How can a small protein cover a patch of greasy helix while also satisfying the charges and exposed backbone around it? That was the problem posed by our target, a bacterial DUF1844 domain-containing protein, whose site combined helical surface with a polar loop. Everything said here about structures and binding outcomes was computed, and none of it was measured.

The target had this sequence: MGLLFSIHTGALAALGDVPDPHSAETRPDLQVAKHSIDLLGVLKKKTQGNLDADEERLLDNILYDLRMRFVQLSAGKK

The first working design was a two-helix minibinder of 75 residues: SSPAQRARVALLHEIEDLVNDFLAFLSRMVEKNKRIRDTSGGDDAVQAQKKIDFGKAYMAALKVNAQKLRNEVLS

A model of the two together, with the target as the first chain:
Amino acid sequence: MGLLFSIHTGALAALGDVPDPHSAETRPDLQVAKHSIDLLGVLKKKTQGNLDADEERLLDNILYDLRMRFVQLSAGKK
Amino acid sequence: SSPAQRARVALLHEIEDLVNDFLAFLSRMVEKNKRIRDTSGGDDAVQAQKKIDFGKAYMAALKVNAQKLRNEVLS
């Protein structure tokens, strides 16, 4: 649980979606974001069948959201 | 130990390997930004320092939570 939360938070920060506008904008780091999302994808595959239904749904929702954000950022400034 | 526990430990080791590889990636990003900070001035150095701080915090959180997972699996 905590590990997934740490990776989700790190991916959001790397995408520039940190809710603290007082940090002078850290530029989005697409390499960190992609690596974080890829790690979550591998974790989903390796933990298949070992997560309860709520955990599995949470991980699927996290991956969907992060992948959508990454594609939008990669395709151009939104 | 039981076959189920052996499988859980094997999964833990796979997760730890993935986390260690990712920690190595974050460490390289931090070191790169230390070089940028030390060789740049003004805003470029400020941005590099923010990436250093971010990378260190991310690594620290991963280490703490990977250890918690290990403790849960091995207990």
């Amino acid at each position: 649980m905590g590990l997934l939360f740490s990776i989700h938070t790190g991916a959001l920060a790397a995408l520039g979606d940190v809710p603290d506008p007082h940090s002078a904008e850290t530029r989005p780091d697409l390499q960190v974001a992609k690596h974080s999302i890829d790690l979550l994808g591998v974790l989903k595959k390796k933990t298949q069948g070992n997560l309860d239904a709520d955990e599995e749904r949470l991980l699927d929702n996290i991956l969907y959201d992060l992948r959508m954000r990454f594609v939008q950022l990669s395709a151009g400034k939104k | 130990s039981s076959p189920a526990q052996r499988a859980r430990v094997a999964l833990l080791h796979e997760i730890e390997d993935l986390v260690n590889d990712f920690l190595a990636f974050l460490s390289r990003m931090v070191e790169k930004n230390k070089r940028i900070r030390d060789t740049s001035g003004g805003d470029d150095a400020v941005q590099a320092q923010k990436k250093i701080d971010f990378g260190k915090a991310y690594m620290a959180a991963l280490k703490v939570n990977a250890q918690k997972l290990r403790n849960e699996v091995l207990s």

Every substitution was made in the binder, and each variant was compared with the working design, the best one up to that point.

## Variant 1: positions 14 and 15

We began with glutamate 14 to lysine and isoleucine 15 to valine. Glu14 had formed a salt bridge with target Lys46, while Ile15 rested on target Leu43. According to the prediction, this variant bound worse than the working design. Val15 still reached Leu43, but Lys14 hardly met Lys46, and binder Leu11 lost that contact. Charge repulsion was a likely cause, although the smaller valine may have contributed.

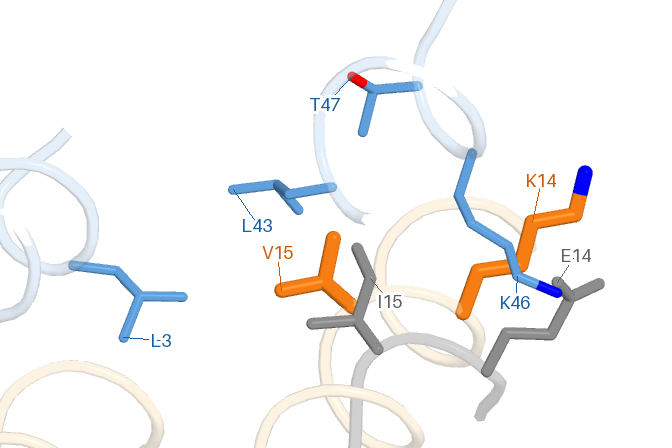
Glutamate 14 to lysine and isoleucine 15 to valine near target Leu43 and Lys46, with old side chains gray, new ones orange and target residues blue. The close-ups each come from a single predicted structure, whose polar contacts are dashed; the text goes by what most predictions agree on, which may be fewer bonds.

## Variant 2: position 25

Next came phenylalanine 25 to isoleucine, replacing a ring that lay against target Gln31, Val32 and His35. Predicted affinity came out behind that of the working design. No reliable pose emerged, so we could only suspect that a branched aliphatic chain covered this surface less well than a flat ring.

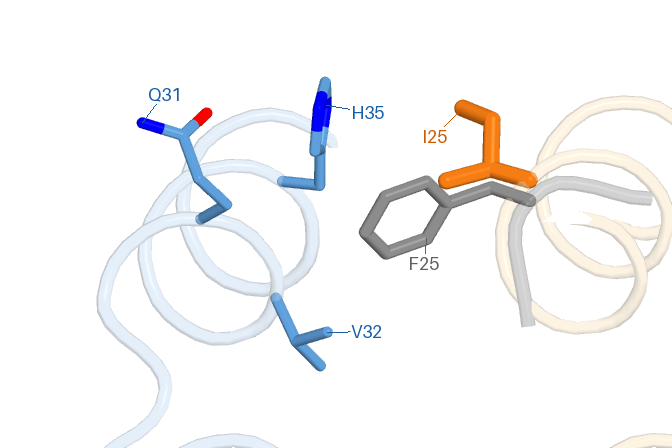
Phenylalanine 25 to isoleucine, beside target Gln31, Val32 and His35.

## Variant 3: position 22

Phenylalanine 22 to tryptophan changed the ring that sat on target His35, Ser36 and Leu39. With this substitution, binding was expected to weaken greatly. The complex could not be modelled with confidence, but the double ring may have been too large for the space.

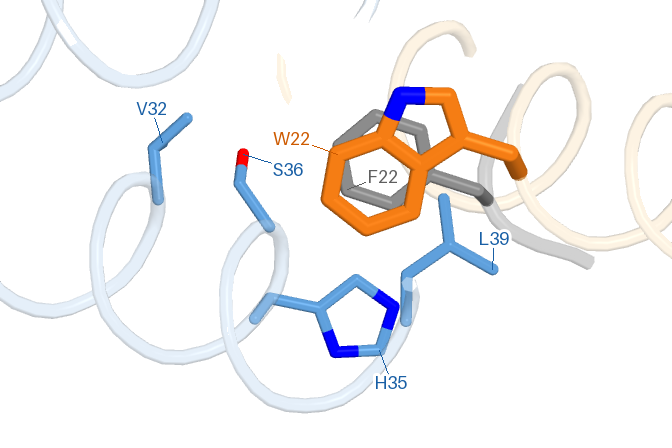
Phenylalanine 22 to tryptophan, with target His35, Ser36 and Leu39.

## Variant 4: position 51

On the second helix, lysine 51 to histidine replaced a side chain that only grazed target Arg27 and Asp29. The prediction had this variant binding better, and it became the working design.

His51 hydrogen-bonded to the backbone of target Arg27, and binder Gln47 and Lys50 settled against target Thr26, though binder Phe25 left target Gln31. A compact polar ring probably suited the loop better than a flexible positive chain near an arginine.

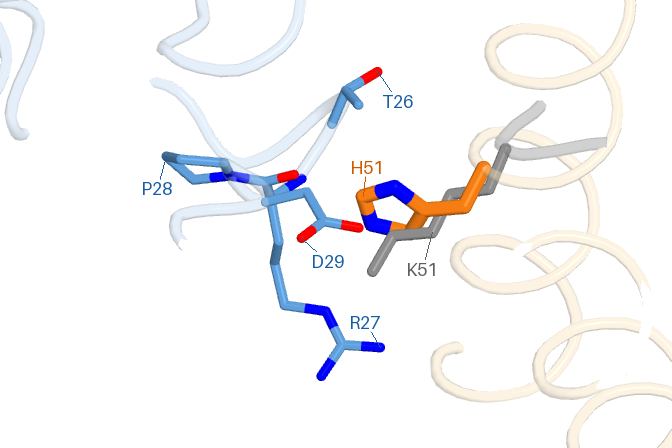
Lysine 51 to histidine, along the target loop from Thr26 to Asp29.

## Variant 5: position 29

Methionine 29 to glycine removed a side chain that touched target Val32. Computed affinity came out about even, and methionine stayed. Gly29 made no lasting contact and binder Leu11 lost target Thr47 and Asn50, but binder Leu26 and Phe25 picked up target Val32 and Gln31, respectively, perhaps compensating.

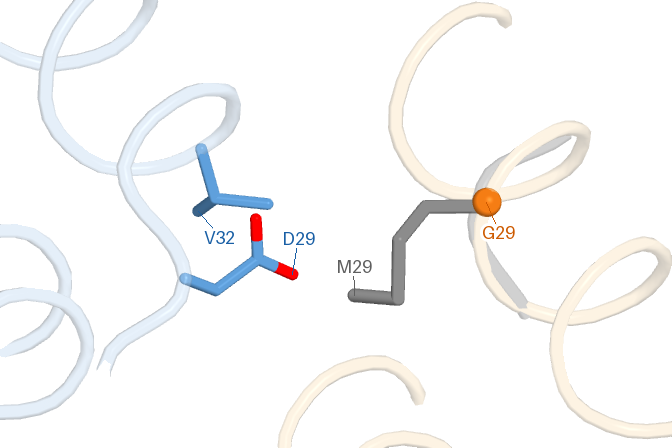
Methionine 29 to glycine, near target Asp29 and Val32.

## Variant 6: position 22

Phenylalanine 22 to tyrosine added a hydroxyl to the ring lying against target His35, Ser36 and Leu39. Once it was introduced, predicted binding fell sharply. As with tryptophan, there was no trustworthy pose, and the pair suggested little room for anything larger than phenylalanine.

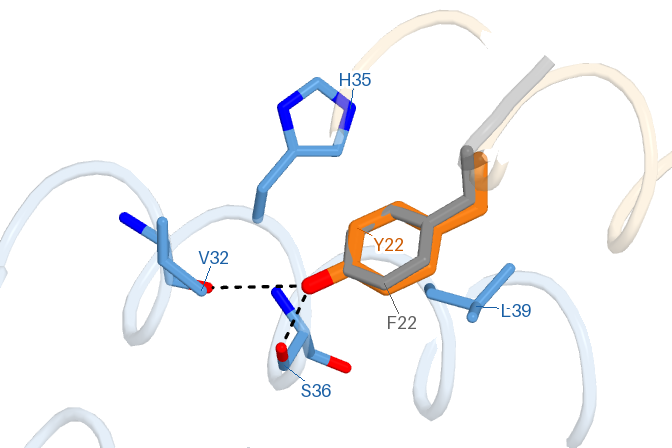
Phenylalanine 22 to tyrosine, beside target His35, Ser36 and Leu39.

## Variant 7: position 44

Aspartate 44 to histidine replaced the salt-bridge partner of target Arg27. By the prediction, this variant bound worse than the working design. His44 found no stable partner, and binder Gln47 lost its hydrogen bonds to the target loop. The charge pair may therefore have helped hold its neighbors in register.

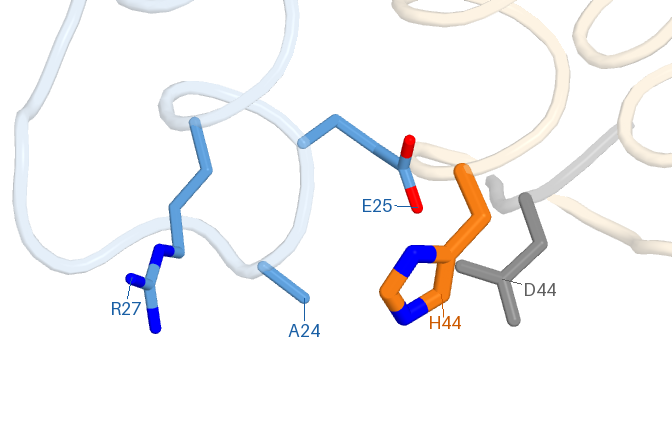
Aspartate 44 to histidine, with target Ala24, Glu25 and Arg27.

## Variant 8: positions 19 and 25

Valine 19 to methionine came together with phenylalanine 25 to leucine. Val19 had touched target Leu3, and Phe25 target Val32 and His35. Modelled affinity came out far behind, with no dependable pose to inspect. Losing the ring may again have mattered, but its effect could not be separated from that of the longer methionine.

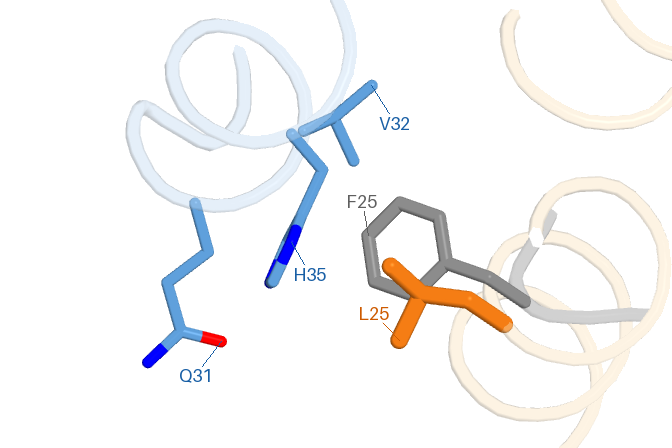
Phenylalanine 25 to leucine, near target Gln31, Val32 and His35.

## Variant 9: position 58

Tyrosine 58 to phenylalanine altered a residue that lay on target Ile7, Gly10 and Val32 and hydrogen-bonded to target Ser36. With phenylalanine there, binding was predicted to weaken. The ring kept its packing partners and only the hydrogen bond disappeared, which pointed fairly directly to the value of the hydroxyl.

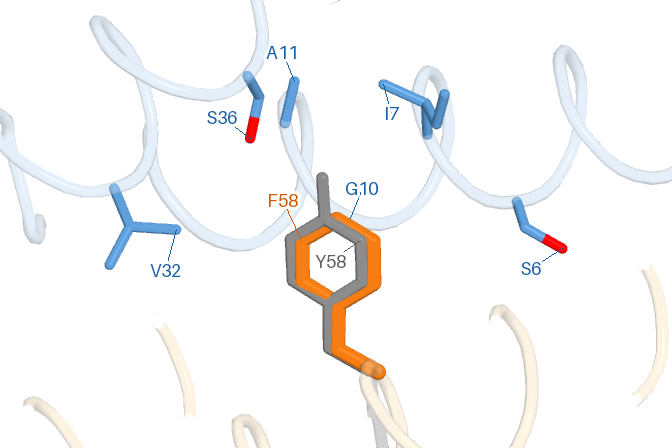
Tyrosine 58 to phenylalanine, among target Ile7, Gly10, Val32 and Ser36.

## Variant 10: position 47

Then came glutamine 47 to valine. In the target loop, Gln47 had hydrogen-bonded to the backbone of Glu25 and Arg27 and leaned on Thr26 and Arg27. The prediction had the variant binding worse. Val47 made no steady contact, and binder Asp44, Lys50 and His51 lost loop interactions, despite extra packing along the first helix. Short and nonpolar, valine presumably could not replace the amide's reach or bonding.

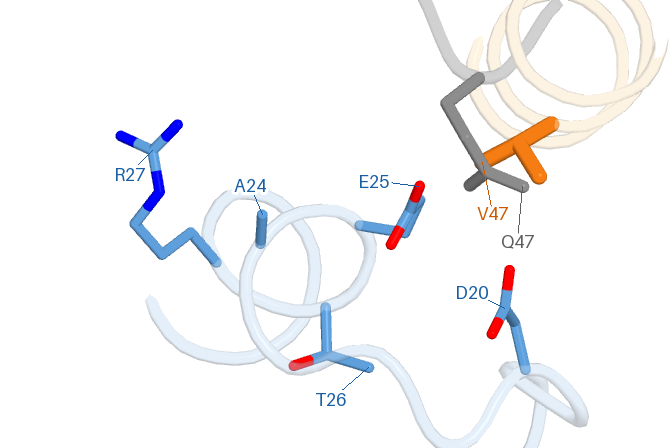
Glutamine 47 to valine, beside target Glu25, Thr26 and Arg27.

## Variant 11: positions 44 and 62

This variant combined aspartate 44 to serine with leucine 62 to phenylalanine. Asp44 had paired with target Arg27, and Leu62 had touched target Ile7. Its computed affinity trailed that of the working design. Phe62 spread across target Leu3, Ile7 and Leu39, but binder Val19 lost target Leu3 and Ser44 held nothing steadily. The missing salt bridge was a plausible cause, though it was not isolated here.

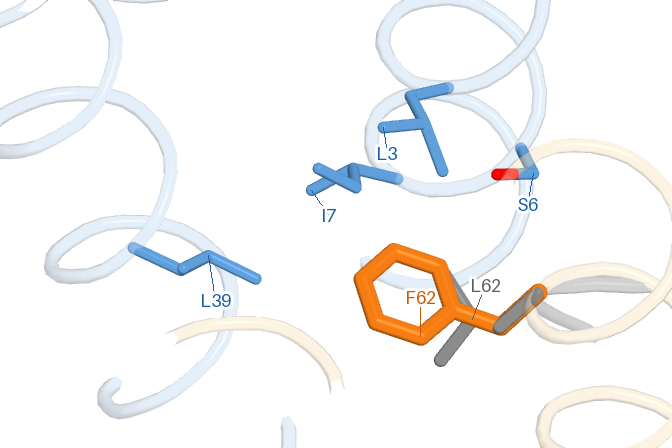
Leucine 62 to phenylalanine, with target Leu3, Ile7 and Leu39.

## Variant 12: position 54

Phenylalanine 54 to isoleucine exchanged a ring that contacted target Gly10, Ala13, Ala14 and Val32. With isoleucine in place, binding was predicted to improve, and the substitution was carried forward.

Ile54 touched only target Ala13, while binder Met29 gained packing and binder Lys32 a hydrogen bond, both with target Gln31. Perhaps the smaller side chain let the first helix settle closer. A residue's own contacts, we saw, could be a poor guide to its worth.

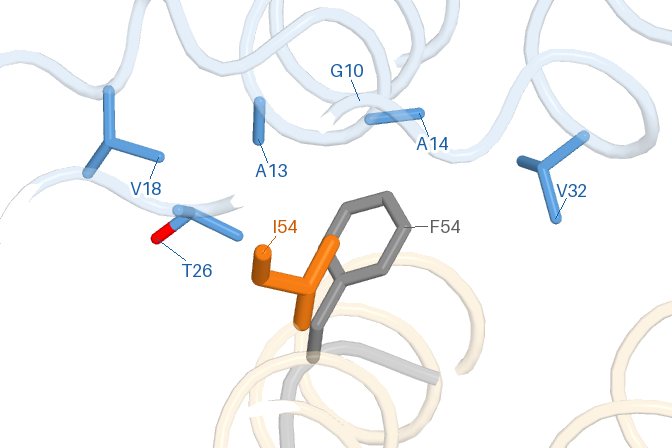
Phenylalanine 54 to isoleucine, near target Gly10, Ala13, Ala14 and Val32.

## Variant 13: positions 22 and 65

Phenylalanine 22 to histidine was paired with asparagine 65 to aspartate. Phe22 had rested on target His35, Ser36 and Leu39, while Asn65 touched target Gly2 and Leu3 and hydrogen-bonded to target Ser6. According to the prediction, the variant bound better, so both substitutions entered the working design.

His22 kept the packing and added a hydrogen bond to target His35, and Asp65 retained the asparagine's contacts. Elsewhere, new packing included binder His51 against target Ala14. A smaller, polar ring plausibly suited position 22, but neither substitution could take the credit alone.

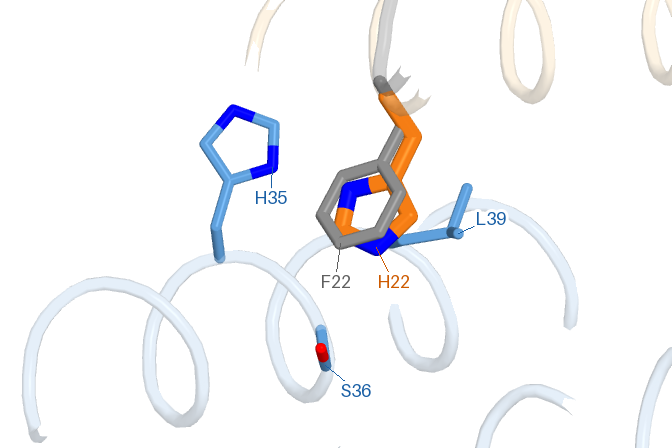
Phenylalanine 22 to histidine, with target His35, Ser36 and Leu39.

## Variant 14: position 51

Histidine 51 to phenylalanine replaced a ring that touched target Ala14, Thr26 and Asp29 and bonded to the backbone of target Arg27. Predicted affinity came out far behind. Phe51 met target Val32 instead, and binder Gln47 and Lys50 slipped off target Thr26. The loop apparently needed histidine's hydrogen bonding, which a plain hydrocarbon ring could not offer.

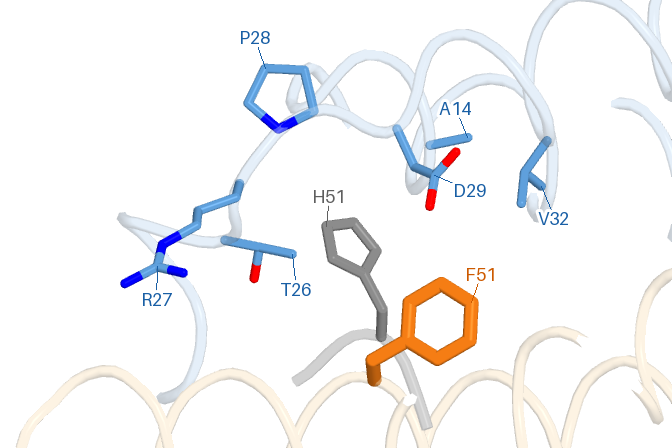
Histidine 51 to phenylalanine, among target Ala14, Thr26, Arg27, Asp29 and Val32.

## Variant 15: positions 50 and 65

Lysine 50 to arginine came with aspartate 65 to asparagine. On the target, Lys50 had bonded to Ser23 and the Ala24 backbone and touched Thr26, while Asp65 engaged Gly2, Leu3 and Ser6. With both introduced, binding was expected to weaken. Asn65 kept those partners, but Arg50 merely brushed target Thr26. The lost loop bonds were one likely cost, and the lost charge at position 65 possibly another.

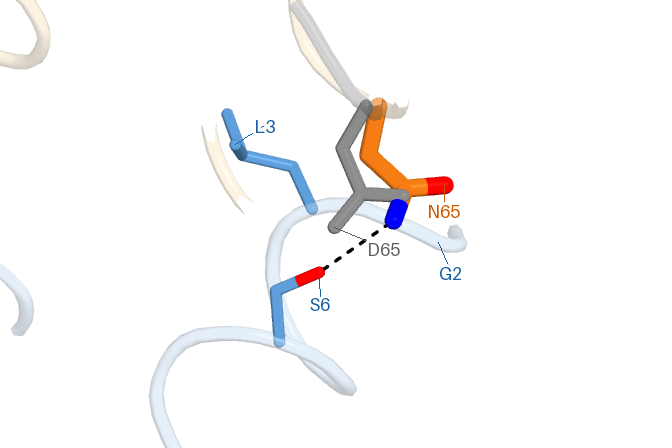
Aspartate 65 to asparagine, beside target Gly2, Leu3 and Ser6.

## Variant 16: position 74

Leucine 74 to tyrosine changed a residue near the binder's end that had no persistent contact with the target. The prediction had this variant binding worse. Tyr74 made no lasting contact either, and although binder His51 lost target Ala14, nothing local explained the result.

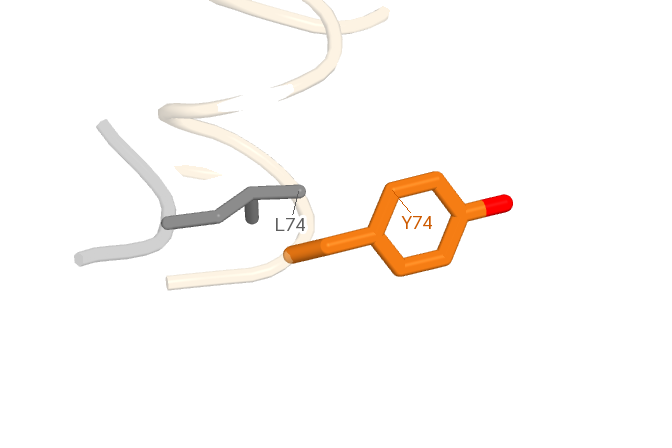
Leucine 74 to tyrosine, with the old binder overlaid on the new pose and no target residue near enough to draw.

## Variant 17: position 43

Aspartate 43 to glutamate lengthened a side chain that only skimmed target Arg27. Computed affinity came out roughly level with the working design, which kept its aspartate. Glu43 was just as marginal a contact, consistent with a swap that preserved the charge at the interface's edge.

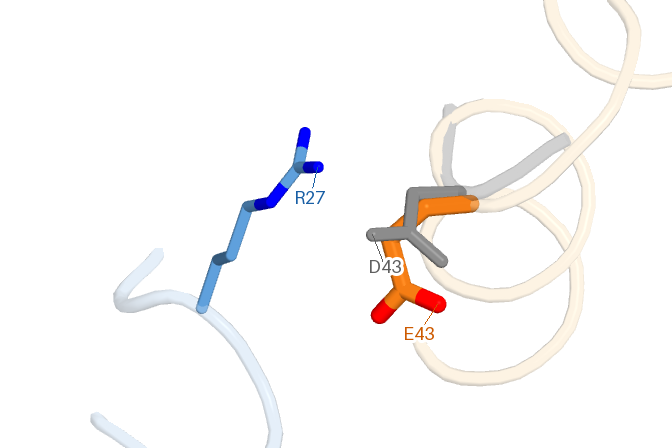
Aspartate 43 to glutamate, near target Arg27.

## Variant 18: position 58

Tyrosine 58 to asparagine replaced the residue that covered target Ile7, Gly10 and Val32 and bonded to target Ser36. With this substitution, modelled binding weakened. Of those partners, Asn58 kept only Gly10. Polarity alone seemed insufficient without a ring to fill the space and carry the hydroxyl to the serine.

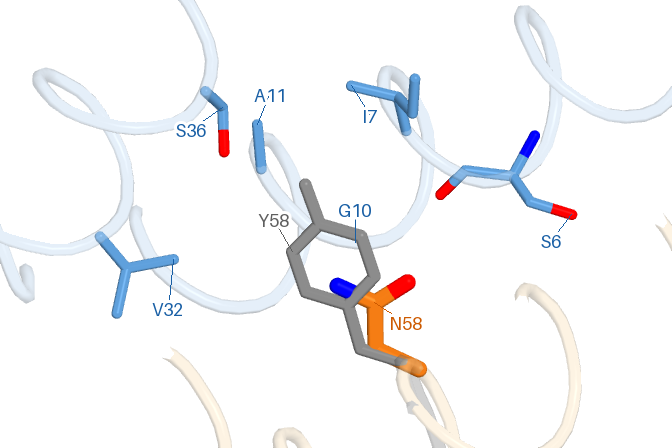
Tyrosine 58 to asparagine, with target Ile7, Gly10, Val32 and Ser36.

## Variant 19: positions 43 and 65

Aspartate 43 to alanine was combined with aspartate 65 to asparagine. Asp43 had scarcely reached target Arg27, while Asp65 engaged target Gly2, Leu3 and Ser6. According to the prediction, the variant bound worse. Contacts at both positions were unchanged and offered no explanation, though binder His51 again lost target Ala14. Removing negative charge at either position may have mattered.

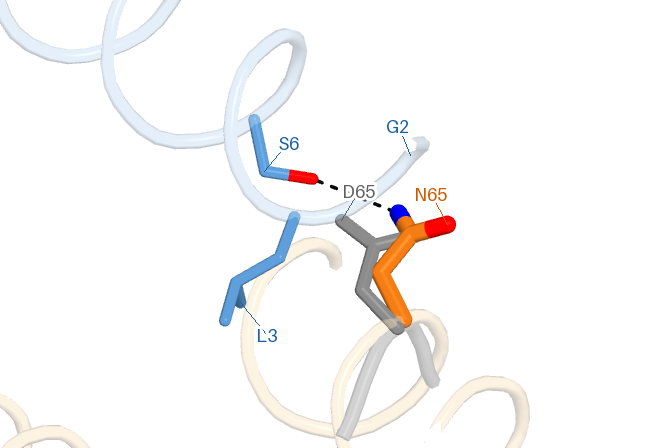
Aspartate 65 to asparagine, near target Gly2, Leu3 and Ser6.

## What the target asked of a binder

The best design overall was variant 13, predicted to bind far better than the start. It carried phenylalanine 22 to histidine, lysine 51 to histidine, phenylalanine 54 to isoleucine and asparagine 65 to aspartate.

Its sequence was: SSPAQRARVALLHEIEDLVNDHLAFLSRMVEKNKRIRDTSGGDDAVQAQKHIDIGKAYMAALKVDAQKLRNEVLS

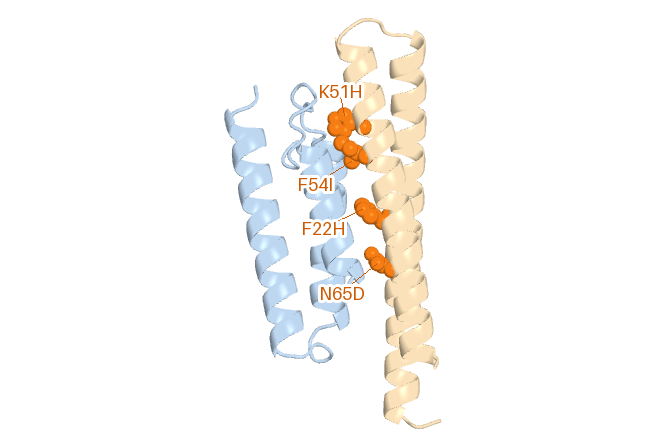
The final complex, with the target pale blue, the binder pale orange and the side chains that differ from the start as orange spheres.

Along the binder's first helix, the favored design laid Leu11, Ile15 and Leu18 on the target stretch from Leu39 to Asn50, with Glu14 opposite target Lys46. The predictions preferred an aromatic ring at position 25 and a compact one at 22, where histidine could bond to target His35. On the second helix, they favored isoleucine over phenylalanine at 54 and a tyrosine at 58 to reach target Ser36. Aspartate at 65 also appeared helpful, though it was never tested alone.

Against the target loop, the predictions favored specific polar chemistry: binder Asp44 to pair with target Arg27, and binder Gln47, Lys50 and His51 to hydrogen-bond to the backbone. They argued against larger rings at 22, aliphatic replacements at 25 and, less cleanly, positive charge at 14. They also discouraged nonpolar side chains at 47 and 51, where giving up hydrogen bonds seemed to loosen the neighbors' hold on the loop as well.